The starting design is a 118-residue nanobody modelled against 7-cyano-7-deazaguanine synthase from Anaeromyxobacter dehalogenans, with its CDR2 and CDR3 loops resting on two target helices.

Target sequence: MAKATSEARRAVVLLSGGLDSSTCLAVARAEGLEAHCLSVDYGQRHKGELARARRIARALGAAGHRVVKVDLSAFGGSALTDAAIAVPKGRSEARMARDIPVTYVPARNTVMLSLALAHAEVIGAEQIFVGVNAIDYSGYPDCRPAFLHAFERLAKVATRAGVEGHPLRIRAPLLRLSKAGIVRLGTKLGVPYRMTLSCYDPIRGRACGRCDACSLRRKGFAEAGVQDPTQYAK

Starting nanobody: EVQLVESGGGVVQPGGSLRLSCAASGFTDDLFTDAWYRQAAGIERELIASIIVEILTTYVDSVKGRFTISRDNSENTMYLQMNSLRAEDTGLYYCARRPIFQSNYQYWGQGTLVTVSS

This is the structural model for those sequences.
Amino acid sequence: MAKATSEARRAVVLLSGGLDSSTCLAVARAEGLEAHCLSVDYGQRHKGELARARRIARALGAAGHRVVKVDLSAFGGSALTDAAIAVPKGRSEARMARDIPVTYVPARNTVMLSLALAHAEVIGAEQIFVGVNAIDYSGYPDCRPAFLHAFERLAKVATRAGVEGHPLRIRAPLLRLSKAGIVRLGTKLGVPYRMTLSCYDPIRGRACGRCDACSLRRKGFAEAGVQDPTQYAK
Amino acid sequence: EVQLVESGGGVVQPGGSLRLSCAASGFTDDLFTDAWYRQAAGIERELIASIIVEILTTYVDSVKGRFTISRDNSENTMYLQMNSLRAEDTGLYYCARRPIFQSNYQYWGQGTLVTVSS
């Protein structure tokens, strides 16, 4: 049996300022957890998401919010970290499901989960929440169930907590929900979606409307029957 | 006055099934997280399943794949379908309810006894 429930248990929540990570924070809070948000500045082209993450953390009652810098742009190789690589537009759902696009940032979730693991161990958190979704992002290897299972096994052997019999859990509550399911859940939980930005290639802070992320987001709101609050570029 | 009342407990053989019900009354239409807890003799209560706003379910590993939590808002009733029951599932089963974003479950039922024995 879990120990007495008079105090909230701590969780680290990876928070990027996008739709999925914001919904994941609301889920951690709805589970009654004390949420400690972690945002990673990894050298992404468009950095307005950190300010959005801070506002979202406050709006959803996070206990704290830390930003850590790790420059993945030094390696290049992704449209999200290298301006010379164009962000693909207008891709079909079939193409998205089949190919690993140039917007894939090599090892991004591995790095982010490793930082979350370190933070969780420092603050005594038992759980790490990550907003990955296998249905809509199957083209990214670090968003798949196999990756999450492998990382959880790593955490069990690679941490003081795991070795001492208190293994950290990797929580991906949105993993098997459609984007519409995520939007419906977050709407009931009060996620301020108008504050979020999911676009890979924003134009003056507005969503481009045509990248993979914009396509999935727009479809999600439409299928959920929820008014899309996103500010699209004209 | 708000109230949670469990029913559906009983004696069942290993491998059998039971369906527990938790009737809620006196609540306004506020957002809640509902859960089932289980208590074996001499042991602290353990959370075994929860459901957030009738959408997101969570289970402990020992019951995953065997138990299903659900909620019927039109009848103000939460359910726990228990399949493939084992001797270690024997215990008192409690339903619990907390307002969304609260840390502690504030409302509890009386418990219903489930006995799994040959």
């Amino acid at each position: 049996m879990a120990k007495a429930t008079s105090e909230a248990r701590r969780a680290v929540v990876l928070l990027s300022g996008g739709l999925d990570s914001s919904t994941c924070l609301a889920v951690a809070r709805a589970e009654g957890l004390e949420a400690h948000c972690l945002s990673v500045d990894y050298g992404q082209r468009h950095k307005g998401e950190l300010a959005r993450a801070r506002r979202i953390a406050r709006a959803l009652g996070a206990a704290g919010h830390r930003v850590v810098k790790v420059d993945l742009s030094a390696f290049g190789g992704s449209a999200l970290t290298d301006a010379a690589i164009a962000v693909p537009k207008g891709r079909s759902e079939a193409r998205m499901a089949r190919d690993i696009p140039v917007t894939y940032v090599p090892a991004r979730n591995t790095v982010m989960l490793s930082l979350a693991l370190a933070h969780a161990e420092v603050i005594g958190a038992e759980q790490i929440f990550v907003g990955v979704n296998a249905i809509d992002y199957s083209g990214y290897p670090d968003c798949r169930p196999a990756f999450l299972h492998a990382f959880e096994r790593l955490a069990k052997v690679a941490t003081r907590a795991g070795v001492e019999g208190h293994p950290l859990r990797i929580r991906a509550p949105l993993l098997r929900l459609s984007k519409a399911g995520i939007v419906r859940l977050g709407t009931k939980l009060g996620v301020p979606y108008r504050m979020t930005l999911s676009c890979y290639d924003p134009i003056r802070g507005r969503a481009c409307g045509r990248c993979d992320a914009c396509s999935l987001r727009r479809k999600g709101f439409a299928e959920a029957g929820v008014q899309d609050p996103t500010q699209y570029a004209k | 006055e708000v109230q949670l009342v469990e029913s559906g407990g009983g004696v069942v053989q290993p491998g059998g099934s039971l369906r527990l019900s938790c009737a809620a009354s006196g609540f306004t239409d506020d957002l809640f997280t509902d859960a089932w807890y289980r208590q074996a003799a001499g042991i602290e209560r353990e959370l075994i399943a929860s459901i957030i706003v009738e959408i997101l379910t969570t289970y402990v590993d020992s019951v995953k794949g065997r138990f299903t939590i659900s909620r019927d808002n039109s009848e103000n009733t939460m359910y726990l379908q228990m399949n493939s029951l084992r001797a270690e599932d024997t215990g008192l089963y409690y339903c619990a309810r907390r307002p969304i974003f609260q840390s502690n479950y504030q409302y509890w039922g009386q418990g219903t006894l489930v006995t799994v024995s040959s």

All structures and outcomes here are computed rather than measured, so real binding may differ. Numbering is sequential along each chain and follows no antibody scheme.

In CDR2, Ile52, Val53, Ile55 and Leu56 cover a largely nonpolar target patch that includes Val27, Ala30, Pro173, Leu185 and Leu189, while Glu54 forms a salt bridge with target Lys188. In CDR3, Arg98 hydrogen-bonds to the target backbone at Ala30 and Glu31, and Ile100 and Phe101 lie against that same alanine. Each mutant is made from and compared with the parent, the best design so far.

What does N104Q, in CDR3, do?

Prediction: The modelled interaction is about the same. Asn104 only grazes target Thr5, whereas the longer glutamine hydrogen-bonds to it. Neither this nor new polar contacts elsewhere bring a net gain, so the parent stays.

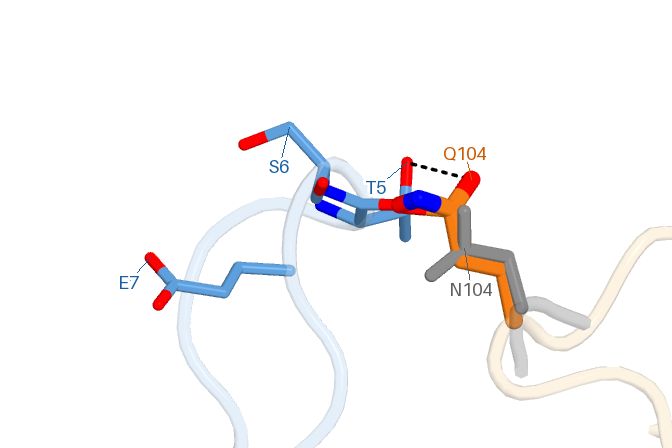
N104Q beside target Thr5, Ser6 and Glu7, with the old side chain gray, the new one orange and target residues blue. Dashes in these pictures mark polar contacts in a single prediction; a bond that most other predictions lack is treated as absent in the text.

How does L56W/T58W/I100L/S103L fare?

Prediction: It is far less likely to bind, by the model. Leu56 fits against target Val27, Pro173 and Leu185, where tryptophan may be too bulky. The mutant has no reliable placement, however, and no single substitution can be blamed.

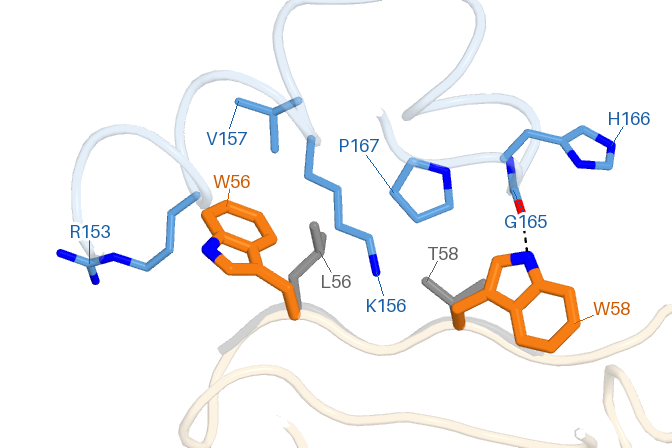
L56W and T58W with target Arg153, Lys156 and His166, the old binder laid onto the new pose.

What follows from L31E/V53K/F101V/N104S?

Prediction: The modelled interaction gets much weaker. Val53 had rested on target Lys188 and Leu189, so lysine there may put like charges together. That is only a guess, since the new pose is uncertain.

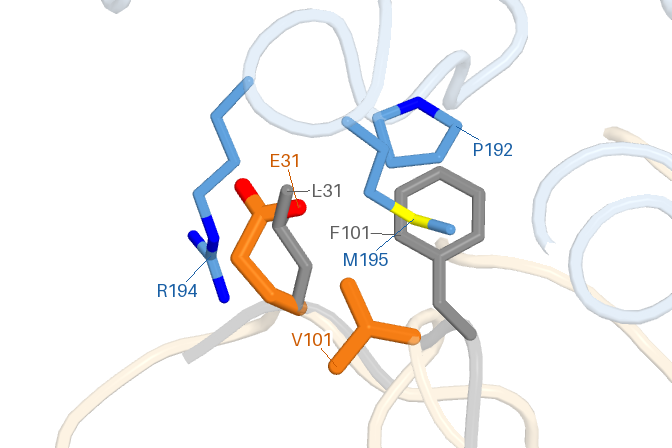
F101V and L31E with target Pro192, Arg194 and Met195, the old binder laid onto the new pose.

What about I55W/R98H/I100W/F101R?

Prediction: Binding becomes less likely, by the model, and no dependable pose emerges. Histidine may not reach the target backbone as Arg98 does, and two tryptophans may crowd the helices where the isoleucines sit.

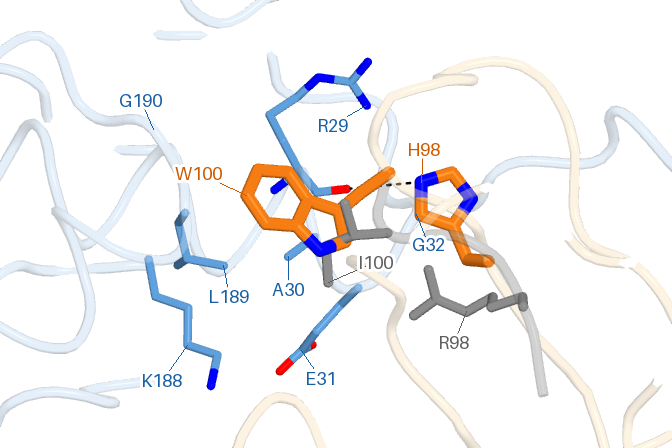
R98H and I100W near target Ala30, Glu31 and Leu189.

What does I55Y, in CDR2, do alone?

Prediction: It greatly weakens the modelled interaction. Ile55 lies along target Arg184, Leu185 and Lys188. Tyrosine's contacts cannot be trusted, but the loss suggests that this helix face suits a compact aliphatic group better than a large ring.

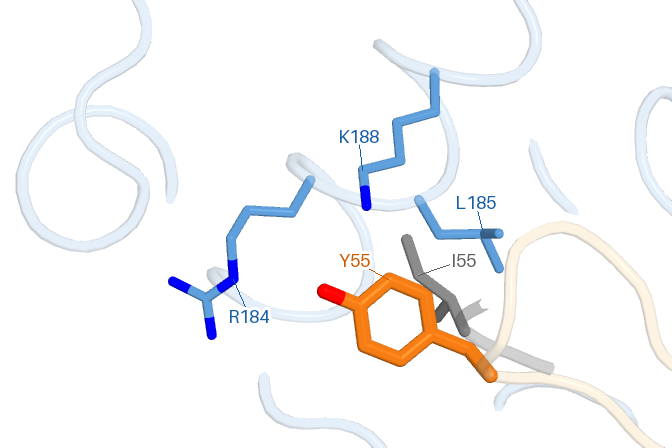
I55Y beside target Arg184, Leu185 and Lys188.

How does N104E compare with the parent?

Prediction: The two are about equally likely to bind, by the model. Glutamate leans on target Ala4 where asparagine brushed Thr5, while other contacts come and go. Position 104 appears tolerant of polar substitutions, and the starting design remains the parent.

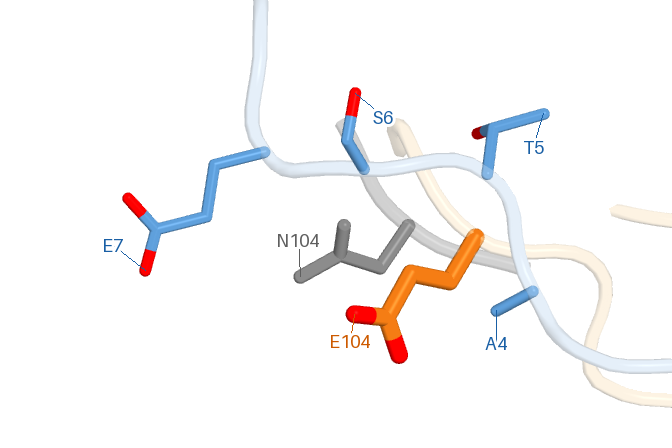
N104E beside target Ala4, Thr5 and Ser6.

What happens with I52Y/I55V/I100Y/N104T?

Prediction: The model makes binding much less likely. Ile52 and Ile100 both touch target Ala30, where two tyrosines may not fit, and valine shortens the side chain at 55. Without a settled pose, these explanations are tentative.

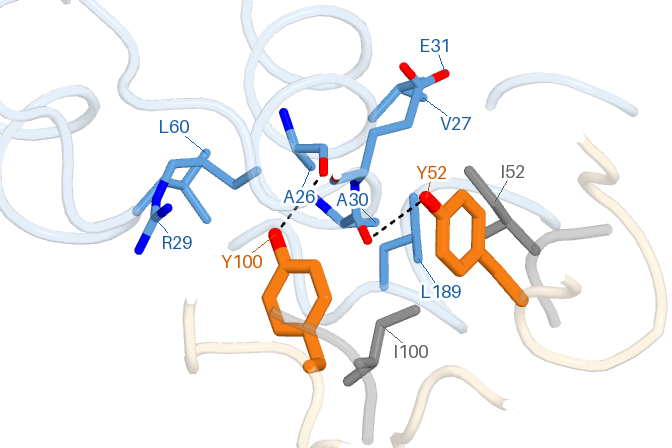
I100Y and I52Y near target Val27, Ala30 and Leu189.

Where does I55T/L56V/R98K/N104E lead?

Prediction: To a weaker modelled interaction, with uncertain geometry. Threonine brings a hydroxyl where Ile55 met target Leu185, which could be costly. Leu56 and Arg98 also contact the target, so the cause is not isolated.

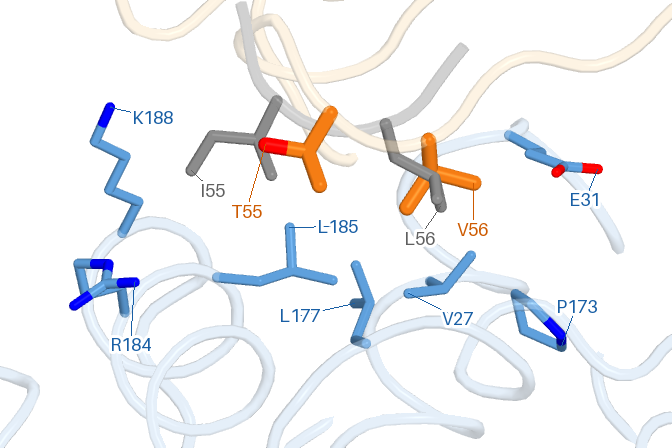
L56V and I55T near target Val27, Pro173 and Leu185.

What is the effect of F101G, in CDR3?

Prediction: The modelled interaction gets much stronger, and this mutant becomes the parent. Phe101 lay against target Arg29 and Ala30; glycine instead makes a backbone-to-backbone hydrogen bond with Ala30. Losing the ring and gaining flexibility probably lets the loop approach the helix more closely. The gain comes even though Arg98 loses its hydrogen bonds to the target backbone and Ile52 leaves target Ala30.

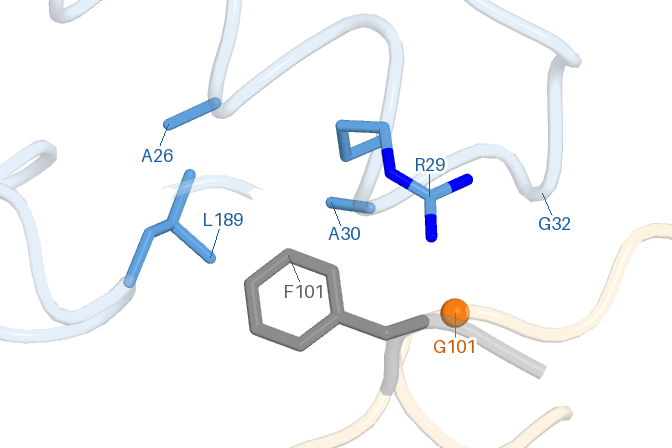
F101G beside target Arg29, Ala30 and Gly32.

What does I52L/T58N/I100V/S103R do to this parent?

Prediction: The mutant is more likely to bind, by the model, and all four substitutions are carried forward. Ile52 only skimmed the nonpolar patch, whereas leucine, branching farther from the backbone, settles on target Ala30, Leu185 and Leu189. Val100 keeps isoleucine's contacts, Arg103 rests on target Gly32, and Asn58 has no lasting partner. Better packing at 52 is plausible, though the credit belongs to the set.

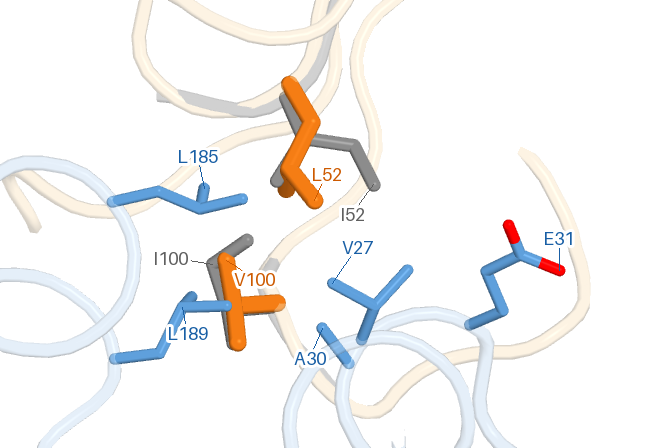
I52L and I100V near target Ala30, Leu185 and Leu189.

How does T33V/E54D/Q102K/Q106D turn out?

Prediction: The modelled interaction weakens. Asp54 retains the salt bridge to target Lys188, position 102 stays marginal, and positions 33 and 106 still lack stable contacts. Some contacts even appear elsewhere, so the interface does not explain the loss.

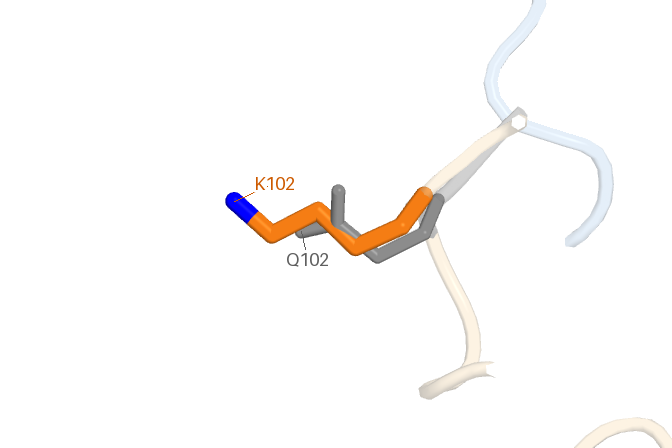
Q102K, with no target residue close enough to be drawn.

What comes of L31K/V53L/E54D/P99R?

Prediction: The modelled likelihood of binding hardly moves, and the parent stays. Binder Lys31 gains a hydrogen bond to the backbone of target Lys188, Leu53 and Asp54 keep their predecessors' partners, and Arg99 finds none. Meanwhile Leu52 loses target Leu189 and Leu56 loses target Leu185, perhaps offsetting the gains.

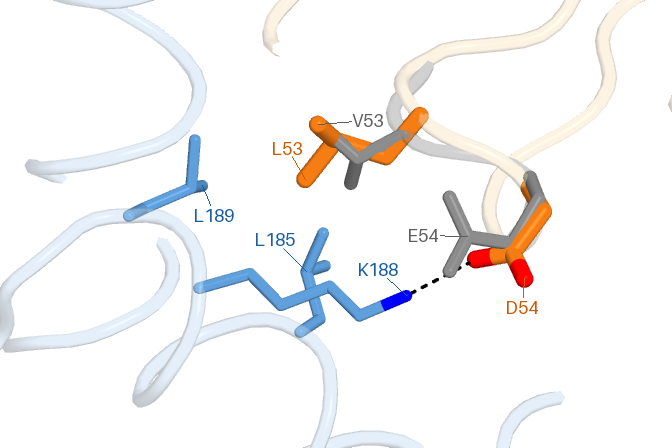
V53L and E54D beside target Leu185, Lys188 and Leu189.

What does L52V do by itself?

Prediction: By the model, binding is less likely. Leucine reached target Ala30, Leu185 and Leu189, but the shorter valine scarcely meets the two leucines. This supports the idea that position 52 needs enough length to fill the patch.

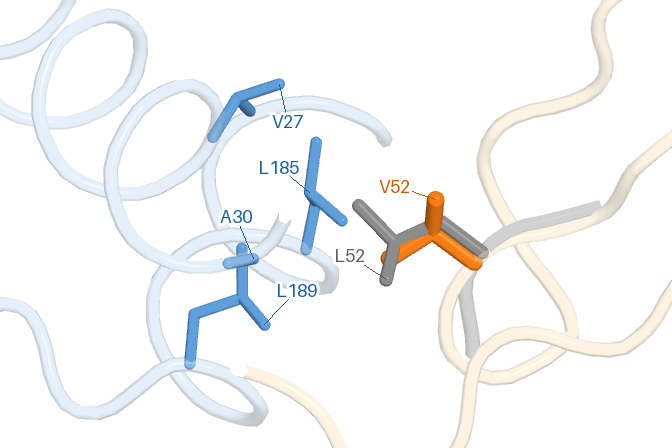
L52V near target Ala30, Leu185 and Leu189.

How does the design respond to I55Q/G101S/Q102N/R103F?

Prediction: Its modelled interaction becomes far weaker, leaving no trustworthy pose. Glutamine puts a polar group where Ile55 lay on target Arg184 and Leu185, and serine may hinder the close approach of Gly101 to target Ala30. Neither effect is tested alone.

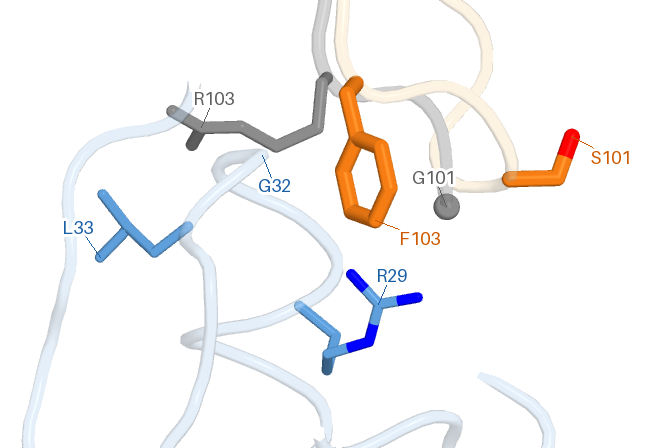
R103F and G101S with target Arg29, Gly32 and Leu33, the old binder laid onto the new pose.

What results from T33V/V53L/L56V/R98K?

Prediction: The modelled interaction strengthens, and the substitutions are kept. Leu53 and Val56 preserve the earlier packing, and Val33 makes only glancing contact. Lys98 hydrogen-bonds to the backbone of target Glu31, which Arg98 had been merely brushing. The pose shifts, bringing Asn58 to target Arg169 and Arg171 and Leu52 onto target Val27, while Ile55 leaves target Arg184. Each substitution appeared earlier in a mutant that brought no gain, so their value probably depends on context.

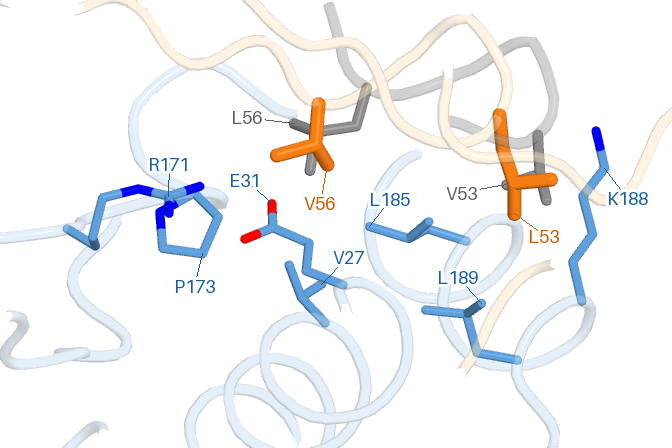
L56V and V53L near target Val27, Pro173, Lys188 and Leu189.

This last mutant is the best design overall, far more likely to bind than the start, by the model, and its predicted interface is confident. It carries T33V/I52L/V53L/L56V/T58N/R98K/I100V/F101G/S103R.

Final nanobody: EVQLVESGGGVVQPGGSLRLSCAASGFTDDLFVDAWYRQAAGIERELIASILLEIVTNYVDSVKGRFTISRDNSENTMYLQMNSLRAEDTGLYYCARKPVGQRNYQYWGQGTLVTVSS

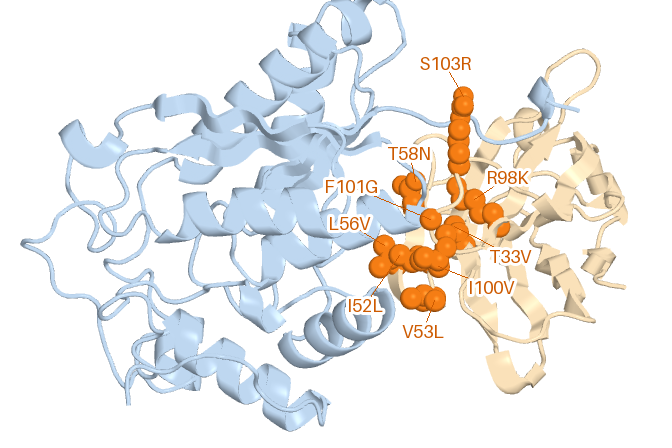
The final complex, with the target pale blue, the binder pale orange and side chains that differ from the start as orange spheres.

Against this target, the predictions favor aliphatic CDR2 side chains on the nonpolar patch: leucine at 52, isoleucine at 55, and leucine or valine at 53 and 56. At its edges, an acid at 54 pairs with target Lys188, and Asn58 hydrogen-bonds to target Arg169 and Arg171. In CDR3 they favor a close approach to target Ala30 and Glu31, above all through glycine at 101, accompanied by a compact hydrophobe at 100 and a basic hydrogen-bond donor at 98.

The predictions disfavor tyrosine at 55, valine at 52 and phenylalanine in place of glycine at 101. Less certainly, because those substitutions came in groups, they also argue against polar residues at 55 and large aromatic rings at 52, 56 or 100.